User: The target is a HEAT repeat domain-containing protein from Bacteroidales, possibly just one domain of it, and the binder is a nanobody.

Target sequence: MDNKINEIEKINLQNDEDLVLLENYISTLPLNKELLIALFNLLERYPNFNFGEPGRVIHLMERYENNIYAPLLFDSLKRKPTKYTLWMLNRYLNSIPEEEQKEGIDLLKEIVAKDSNPEIVDEAIFFLQDYL

Starting nanobody: QVQLQESGGGLVEAGGSLRLSCLGSGLLLNFLIVGWFRQAPGKEREFVASIAIGSGRTNYADSVKGRFTISRDNAKNTVYLQMSSLKPEDTAVYYCAGLLVDADNVWGQGTQVTVSS

Predicted complex (target, then binder):
Amino acid sequence: MDNKINEIEKINLQNDEDLVLLENYISTLPLNKELLIALFNLLERYPNFNFGEPGRVIHLMERYENNIYAPLLFDSLKRKPTKYTLWMLNRYLNSIPEEEQKEGIDLLKEIVAKDSNPEIVDEAIFFLQDYL
Amino acid sequence: QVQLQESGGGLVEAGGSLRLSCLGSGLLLNFLIVGWFRQAPGKEREFVASIAIGSGRTNYADSVKGRFTISRDNAKNTVYLQMSSLKPEDTAVYYCAGLLVDADNVWGQGTQVTVSS
Repeated sequence: MDNKINEIEKINLQNDEDLVLLENYISTLPLNKELLIALFNLLERYPNFNFGEPGRVIHLMERYENNIYAPLLFDSLKRKPTKYTLWMLNRYLNSIPEEEQKEGIDLLKEIVAKDSNPEIVDEAIFFLQDYL
Repeated sequence: QVQLQESGGGLVEAGGSLRLSCLGSGLLLNFLIVGWFRQAPGKEREFVASIAIGSGRTNYADSVKGRFTISRDNAKNTVYLQMSSLKPEDTAVYYCAGLLVDADNVWGQGTQVTVSS
């Protein structure tokens, strides 16, 4: 079962106890790219679930090297922005030089222009203010 | 399909020991992880211990480290919680629960542990 890292995205999160078990389980796994992909897919499947502030799942995802983390974060945001992945984008942009921020800022602008969920648009506008 | 059933609860004196069992009605290997939670009267349910079924790696709440040991026997489809040096504050209903893929997660019905002073 530990060889089925990509199946983590298929776990049904119903309550905080499920999150505790998930957090404990992923703490036993190697930090490979497949785990990160699965965790982004899980965030997209549960856009309104409370993972914390930001919590152990988000902190684990942010431990990956930027050359692995950033492309997957951007892909996730292009598929389905969430409040957590928007917050993660803002944290990423704050960690890199201003001259490297354009792609992320453009993605925020694209989300504001195109996303049909007003809560997502409002969140993207909130973060975009830091870069205008 | 897999269900979990707790057993082994009861009344024990402080300082004593008790072993809880969590029996799966199907293959334990279908779970990613199984854990124990407990709920004392008037309190929220809290995490006690967990074991990743494939690897056997464990986690413990700080309040039970060094006193409780979680283990599994995949051949018997059972997870155990060995409780030692029991204290009155360990009094609770103990539940086992497990994470599955592509199914609702599973909770047992609970077993009462009462630790008398």

What is the site like?

Reply: It lies at the target's N-terminal end and is mostly helical. Nonpolar side chains from I11, V20, L21, L22 and Y25 sit among charged K4, E7, K10, E17 and D18 and polar N12, N24 and T28. The nanobody meets it with its three CDR loops and part of its framework. Numbering runs sequentially along each chain, without an antibody scheme. Every structure and binding effect described here is computed, not measured.

User: What does G54D do in the nanobody's CDR2?

Reply: The predicted effect is positive. Neither glycine nor aspartate holds a steady contact with the target, so the contacts don't explain the gain. The new negative charge may suit the target's nearby K4, or the side chain may restrain the loop, but both are inferences. This mutant becomes the best design so far.

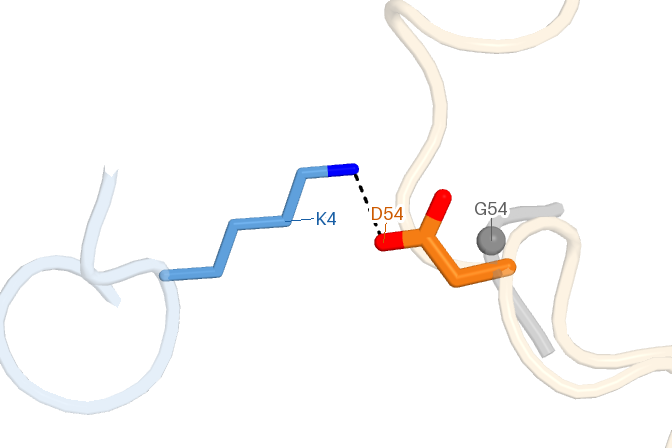
G54D and the target's K4, with the old side chain in gray, the new one in orange and target residues in blue. Each close-up shows one of several predicted models, with close polar atoms joined by dashes; the text counts only contacts that most of the models share.

User: Building on that, how does A103S in CDR3 fare?

Reply: Predicted binding is about the same. Both residues hydrogen-bond to the target's N12 through their backbone, which needs no particular side chain. Elsewhere, the binder's R57 loses its hydrogen bond to the backbone of the target's T28, at no apparent cost. A103 stays.

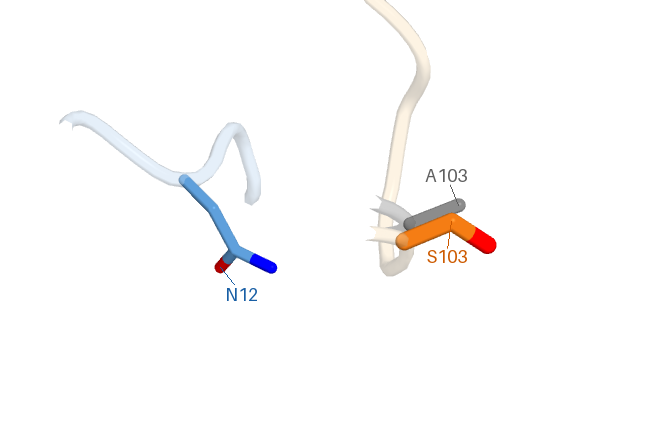
A103S beside the target's N12.

User: And A52L, in CDR2?

Reply: Computed binding goes down relative to the best design so far. Leucine touches the same target residues as alanine, Y25 and T28, and the binder's D54 gains contact with the target's K4. Since no contact is lost, the cause is uncertain. Alanine may already fill the space against the helix, leaving leucine crowded. The mutation is dropped.

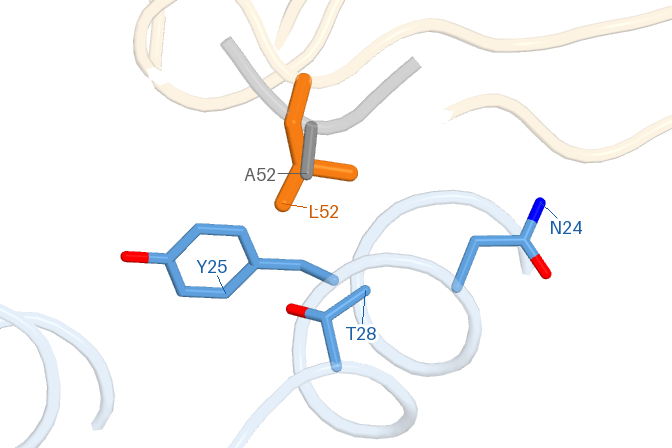
A52L with target residues N24, Y25 and T28.

User: What about L100N in CDR3?

Reply: The predicted effect is neutral. Leucine only grazes the target's I11, and asparagine brushes I11 and N12. Other contacts shift more: the binder's D102, A103 and N105 lose backbone-mediated hydrogen bonds with the target's K10 and N12, while its D54 gains contact and a hydrogen bond with the target's Y25. These changes may offset each other. L100 is kept.

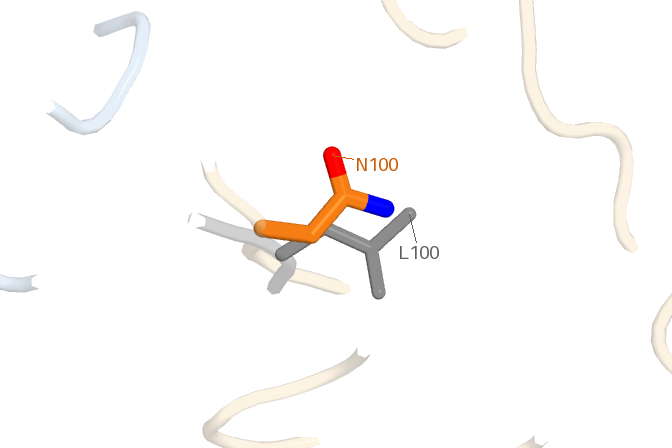
L100N, with no target residue close enough to be drawn.

User: Does D102Q, in the same loop, change anything?

Reply: Computed binding holds steady. The backbone-to-backbone hydrogen bond with the target's K10 survives, and glutamine also rests against that lysine. The binder's D54 picks up a hydrogen bond to the target's Y25. Removing a negative charge beside a lysine might seem costly, but this position appears to work through its main chain. The design retains D102.

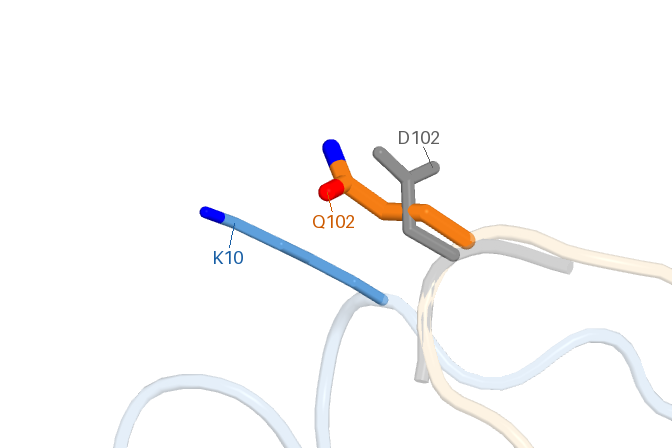
D102Q next to the target's K10.

User: How does N105T, toward the end of CDR3, compare?

Reply: This mutant is a better predicted binder. Asparagine lies against the target's D18 and hydrogen-bonds to both D18 and the backbone of N12; threonine keeps only the bond to D18. In the framework, the binder's R45 now forms a salt bridge with the target's E17, while its F37 loses touch with the target's V20 and its R57 gives up the hydrogen bond to T28.

The shorter, branched side chain may let the nanobody settle where that charge pair can form, though this is an inference. The best design so far now carries G54D and N105T.

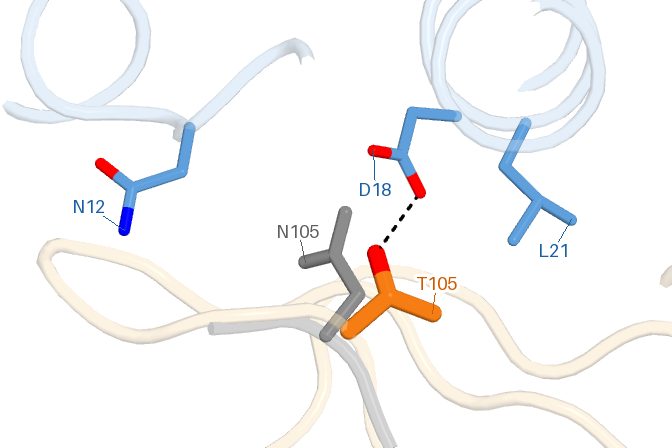
N105T with target residues N12, D18 and L21.

User: With those in place, what happens with L99G in CDR3?

Reply: Predicted binding is much weaker. Leucine nestles among the target's I11, L21 and L22, whereas glycine makes no lasting contact. Burying nonpolar surfaces together is a major driver of protein association, and removing this side chain probably leaves a cavity over the hydrophobic patch. Glycine may also loosen the loop. L99 stays.

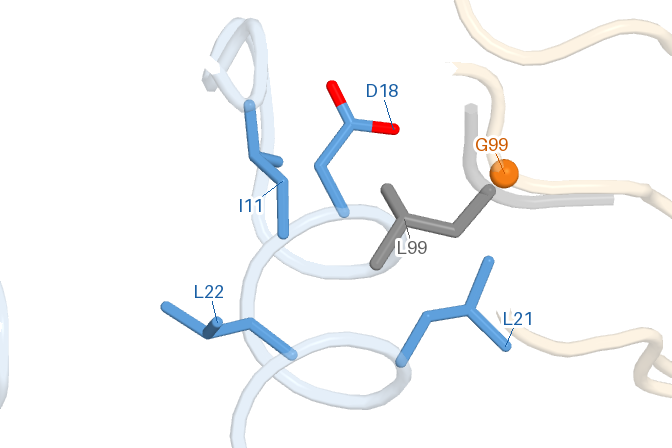
L99G with target residues I11, D18, L21 and L22.

User: What is the effect of N59S in CDR2?

Reply: It leaves predicted binding essentially unchanged against the best design so far. Serine touches the target's N24 just as asparagine does, suggesting that either small polar side chain can serve here. The mutation is not carried forward.

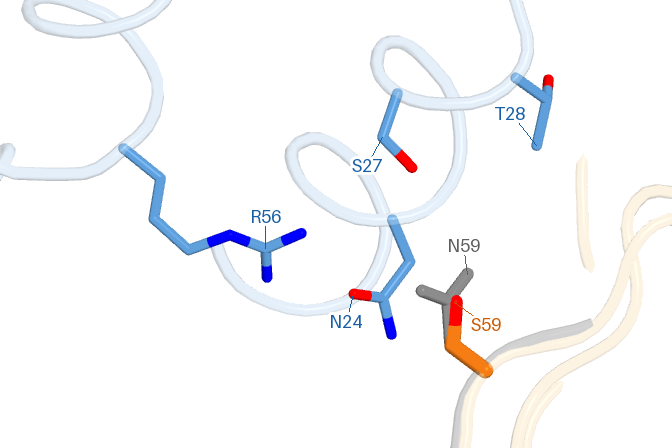
N59S with the target's N24, S27, T28 and R56.

User: And R57W, close by?

Reply: The mutant is neither a better nor a poorer predicted binder. Tryptophan leans on the target's T28, as arginine does. The positive charge therefore seems dispensable, and the large ring finds no additional partner. R57 remains.

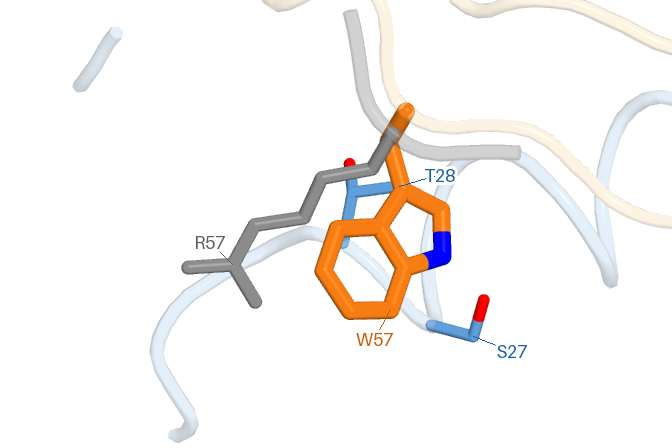
R57W near the target's S27 and T28.

User: How does S50D, at the start of CDR2, turn out?

Reply: Computed binding goes down sharply. Aspartate keeps serine's hydrogen bond to the target's N24 and presses closer against it. The binder's D54 and D102 gain contact with the target's K4 and K10 respectively, while its L32 loses the target's I11.

Those shifts hardly account for so large a drop. A likely reason is that a carboxylate tucked beside the target's L21 must shed water without a positive partner to compensate. The design keeps S50.

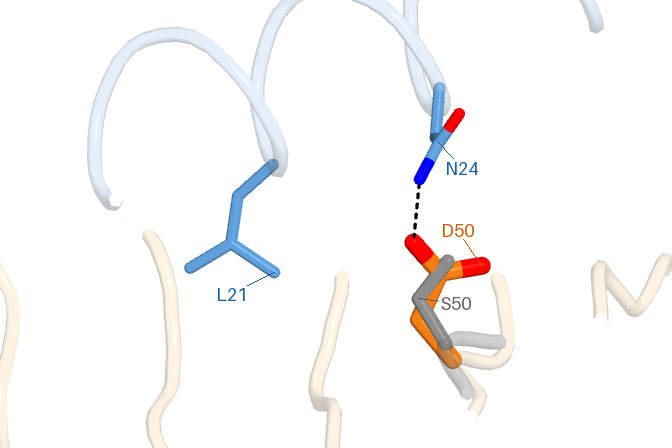
S50D with target residues L21 and N24.

User: What does G56P do in that loop?

Reply: Its predicted effect is negligible. Neither residue has a stable contact with the target. Proline restricts the backbone far more than glycine, but the modelled loop apparently accommodates it. G56 is retained.

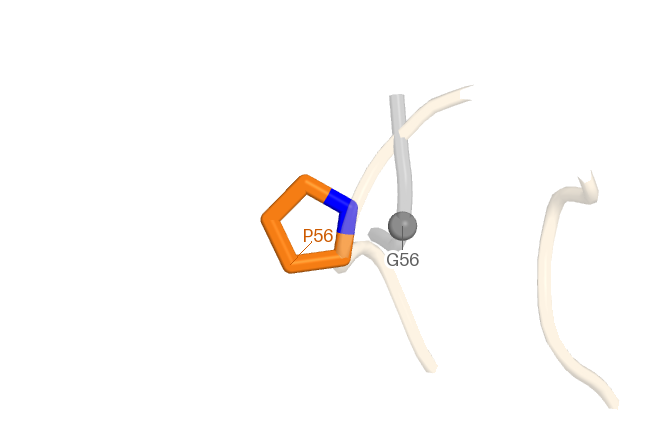
G56P, which has no target residue near enough to show.

User: Back in CDR3, how about V101A?

Reply: Predicted binding is neither stronger nor weaker. Valine touches the target's E7 and K10; alanine reaches only E7, while the binder's D102 takes up side-on contact with K10. A nonpolar group against charged, probably exposed residues may contribute little, or the neighbour may compensate. V101 stays.

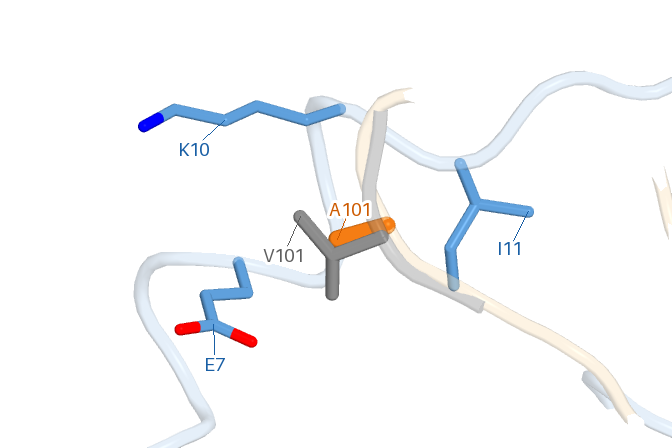
V101A with target residues E7, K10 and I11.

User: What happens with S50T?

Reply: Computed binding stays level with the best design so far. Threonine preserves the hydrogen bond to the target's N24 and adds close contact with it, and the binder's F37 regains the target's V20. Aspartate makes the same kinds of contact with N24, so this comparison points to charge, more than added bulk, as the trouble with S50D. Serine is kept.

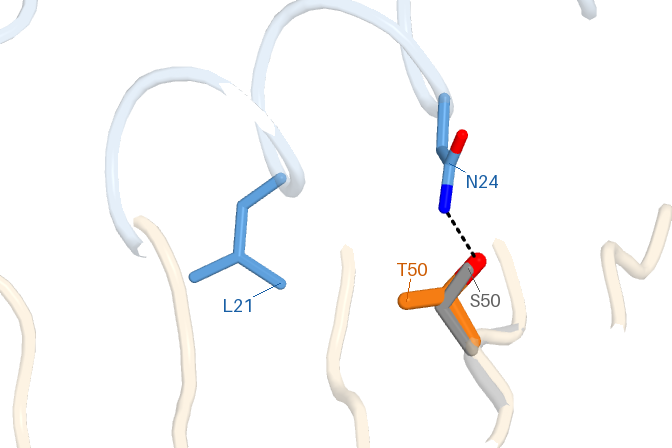
S50T beside the target's L21 and N24.

User: And R57Y?

Reply: It is predicted neither to boost nor to diminish binding. Tyrosine lies against the target's T28, like arginine and tryptophan, so the position seems to accept varied large side chains. The binder's D54 also forms a salt bridge with the target's K4, which shows that a new charge pair need not improve the prediction. R57 stays in place.

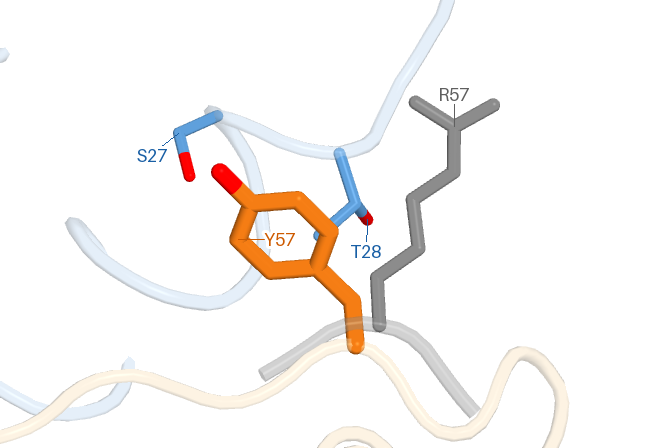
R57Y with target residues S27 and T28.

User: How does A103E fare in CDR3?

Reply: The predicted effect is again neutral. Alanine's backbone hydrogen bond to the target's N12 disappears, leaving glutamate in only glancing contact, while the binder's D102 settles against the target's K10. That bond appears expendable, as it does with L100N. The mutation is set aside.

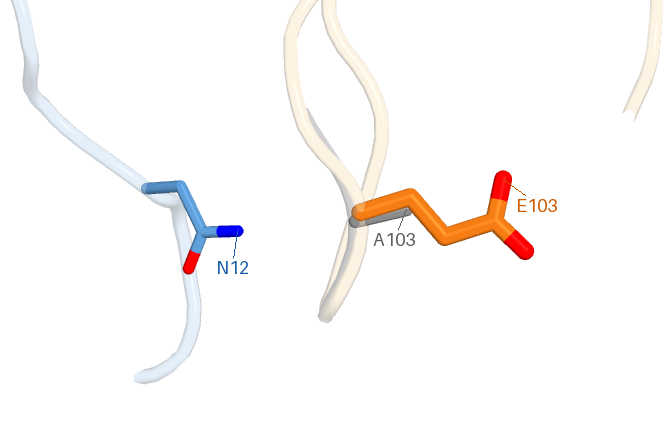
A103E near the target's N12.

User: What about L32P in CDR1?

Reply: Predicted binding is much the same. Leucine reaches the target's K4, I11 and Y25, whereas proline touches only Y25. Leucine's longer reach may add little, or proline's rigidity may make up for it; the contacts cannot distinguish these explanations. L32 is kept.

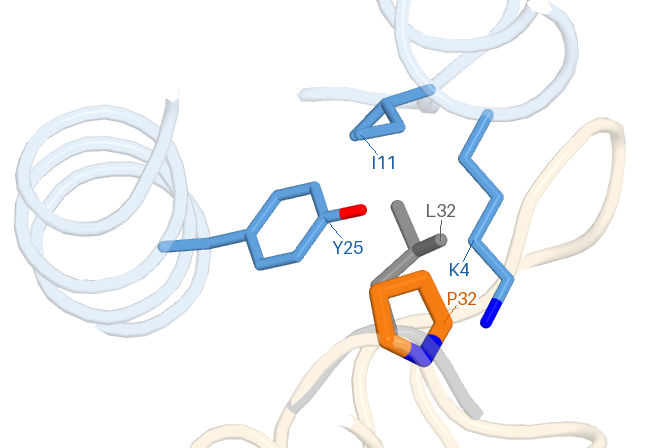
L32P with target residues K4, I11 and Y25.

User: What does L99Y do in CDR3?

Reply: It is predicted to diminish binding, though less severely than L99G. Tyrosine keeps leucine's contacts with the target's I11, L21 and L22, adds D18, and hydrogen-bonds to the backbone of N12. Meanwhile the binder's L32 loses the target's I11. Despite its extra contacts, the ring probably fits this patch less well and may displace neighbouring side chains. Leucine stays.

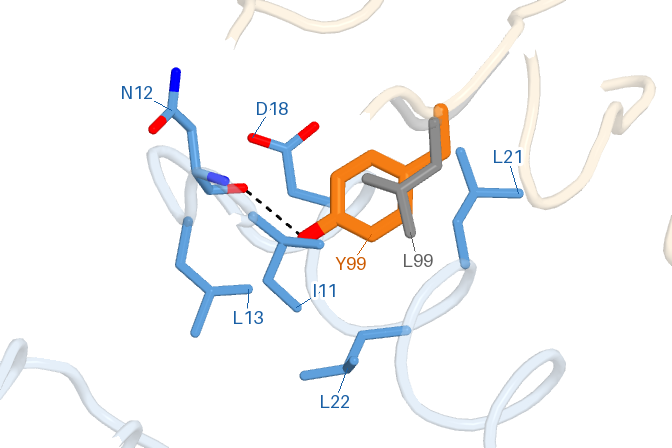
L99Y with target residues I11, N12, L13, D18, L21 and L22.

User: Which design comes out best overall?

Reply: The one carrying G54D and N105T. Its predicted binding is much stronger than the starting nanobody's, and its interface is modelled with confidence.

Final nanobody: QVQLQESGGGLVEAGGSLRLSCLGSGLLLNFLIVGWFRQAPGKEREFVASIAIDSGRTNYADSVKGRFTISRDNAKNTVYLQMSSLKPEDTAVYYCAGLLVDADTVWGQGTQVTVSS

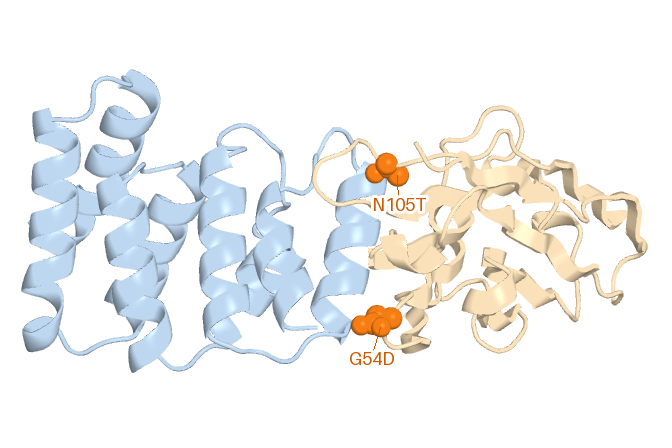
The whole final complex, with the target in pale blue, the binder in pale orange and side chains that differ from the start as orange spheres.

User: So what does this target want from a binder?

Reply: The predictions favor a well-fitted aliphatic side chain over the target's I11, L21 and L22, with leucine the best of those tried at binder position 99. Along the target's helix, they favor a small, uncharged hydrogen-bonding residue at binder position 50 facing N24, either serine or threonine, and alanine at 52 against Y25. They also prefer threonine at 105, bonded to the target's D18, and aspartate at 54, although the reason for the latter is unresolved.

The binder's I33, F37, F47 and W107 cover more of the helical face, and its R45 pairs with the target's E17, but no mutation tests these positions. Binder positions 32, 56, 57, 59 and 100 to 103 tolerate the substitutions tried without a predicted gain.

The changes to avoid are emptying or overfilling position 99, adding bulk at 52 and placing a negative charge at 50. Against this target, the predictions appear to reward fit and suitable chemistry more than additional contacts.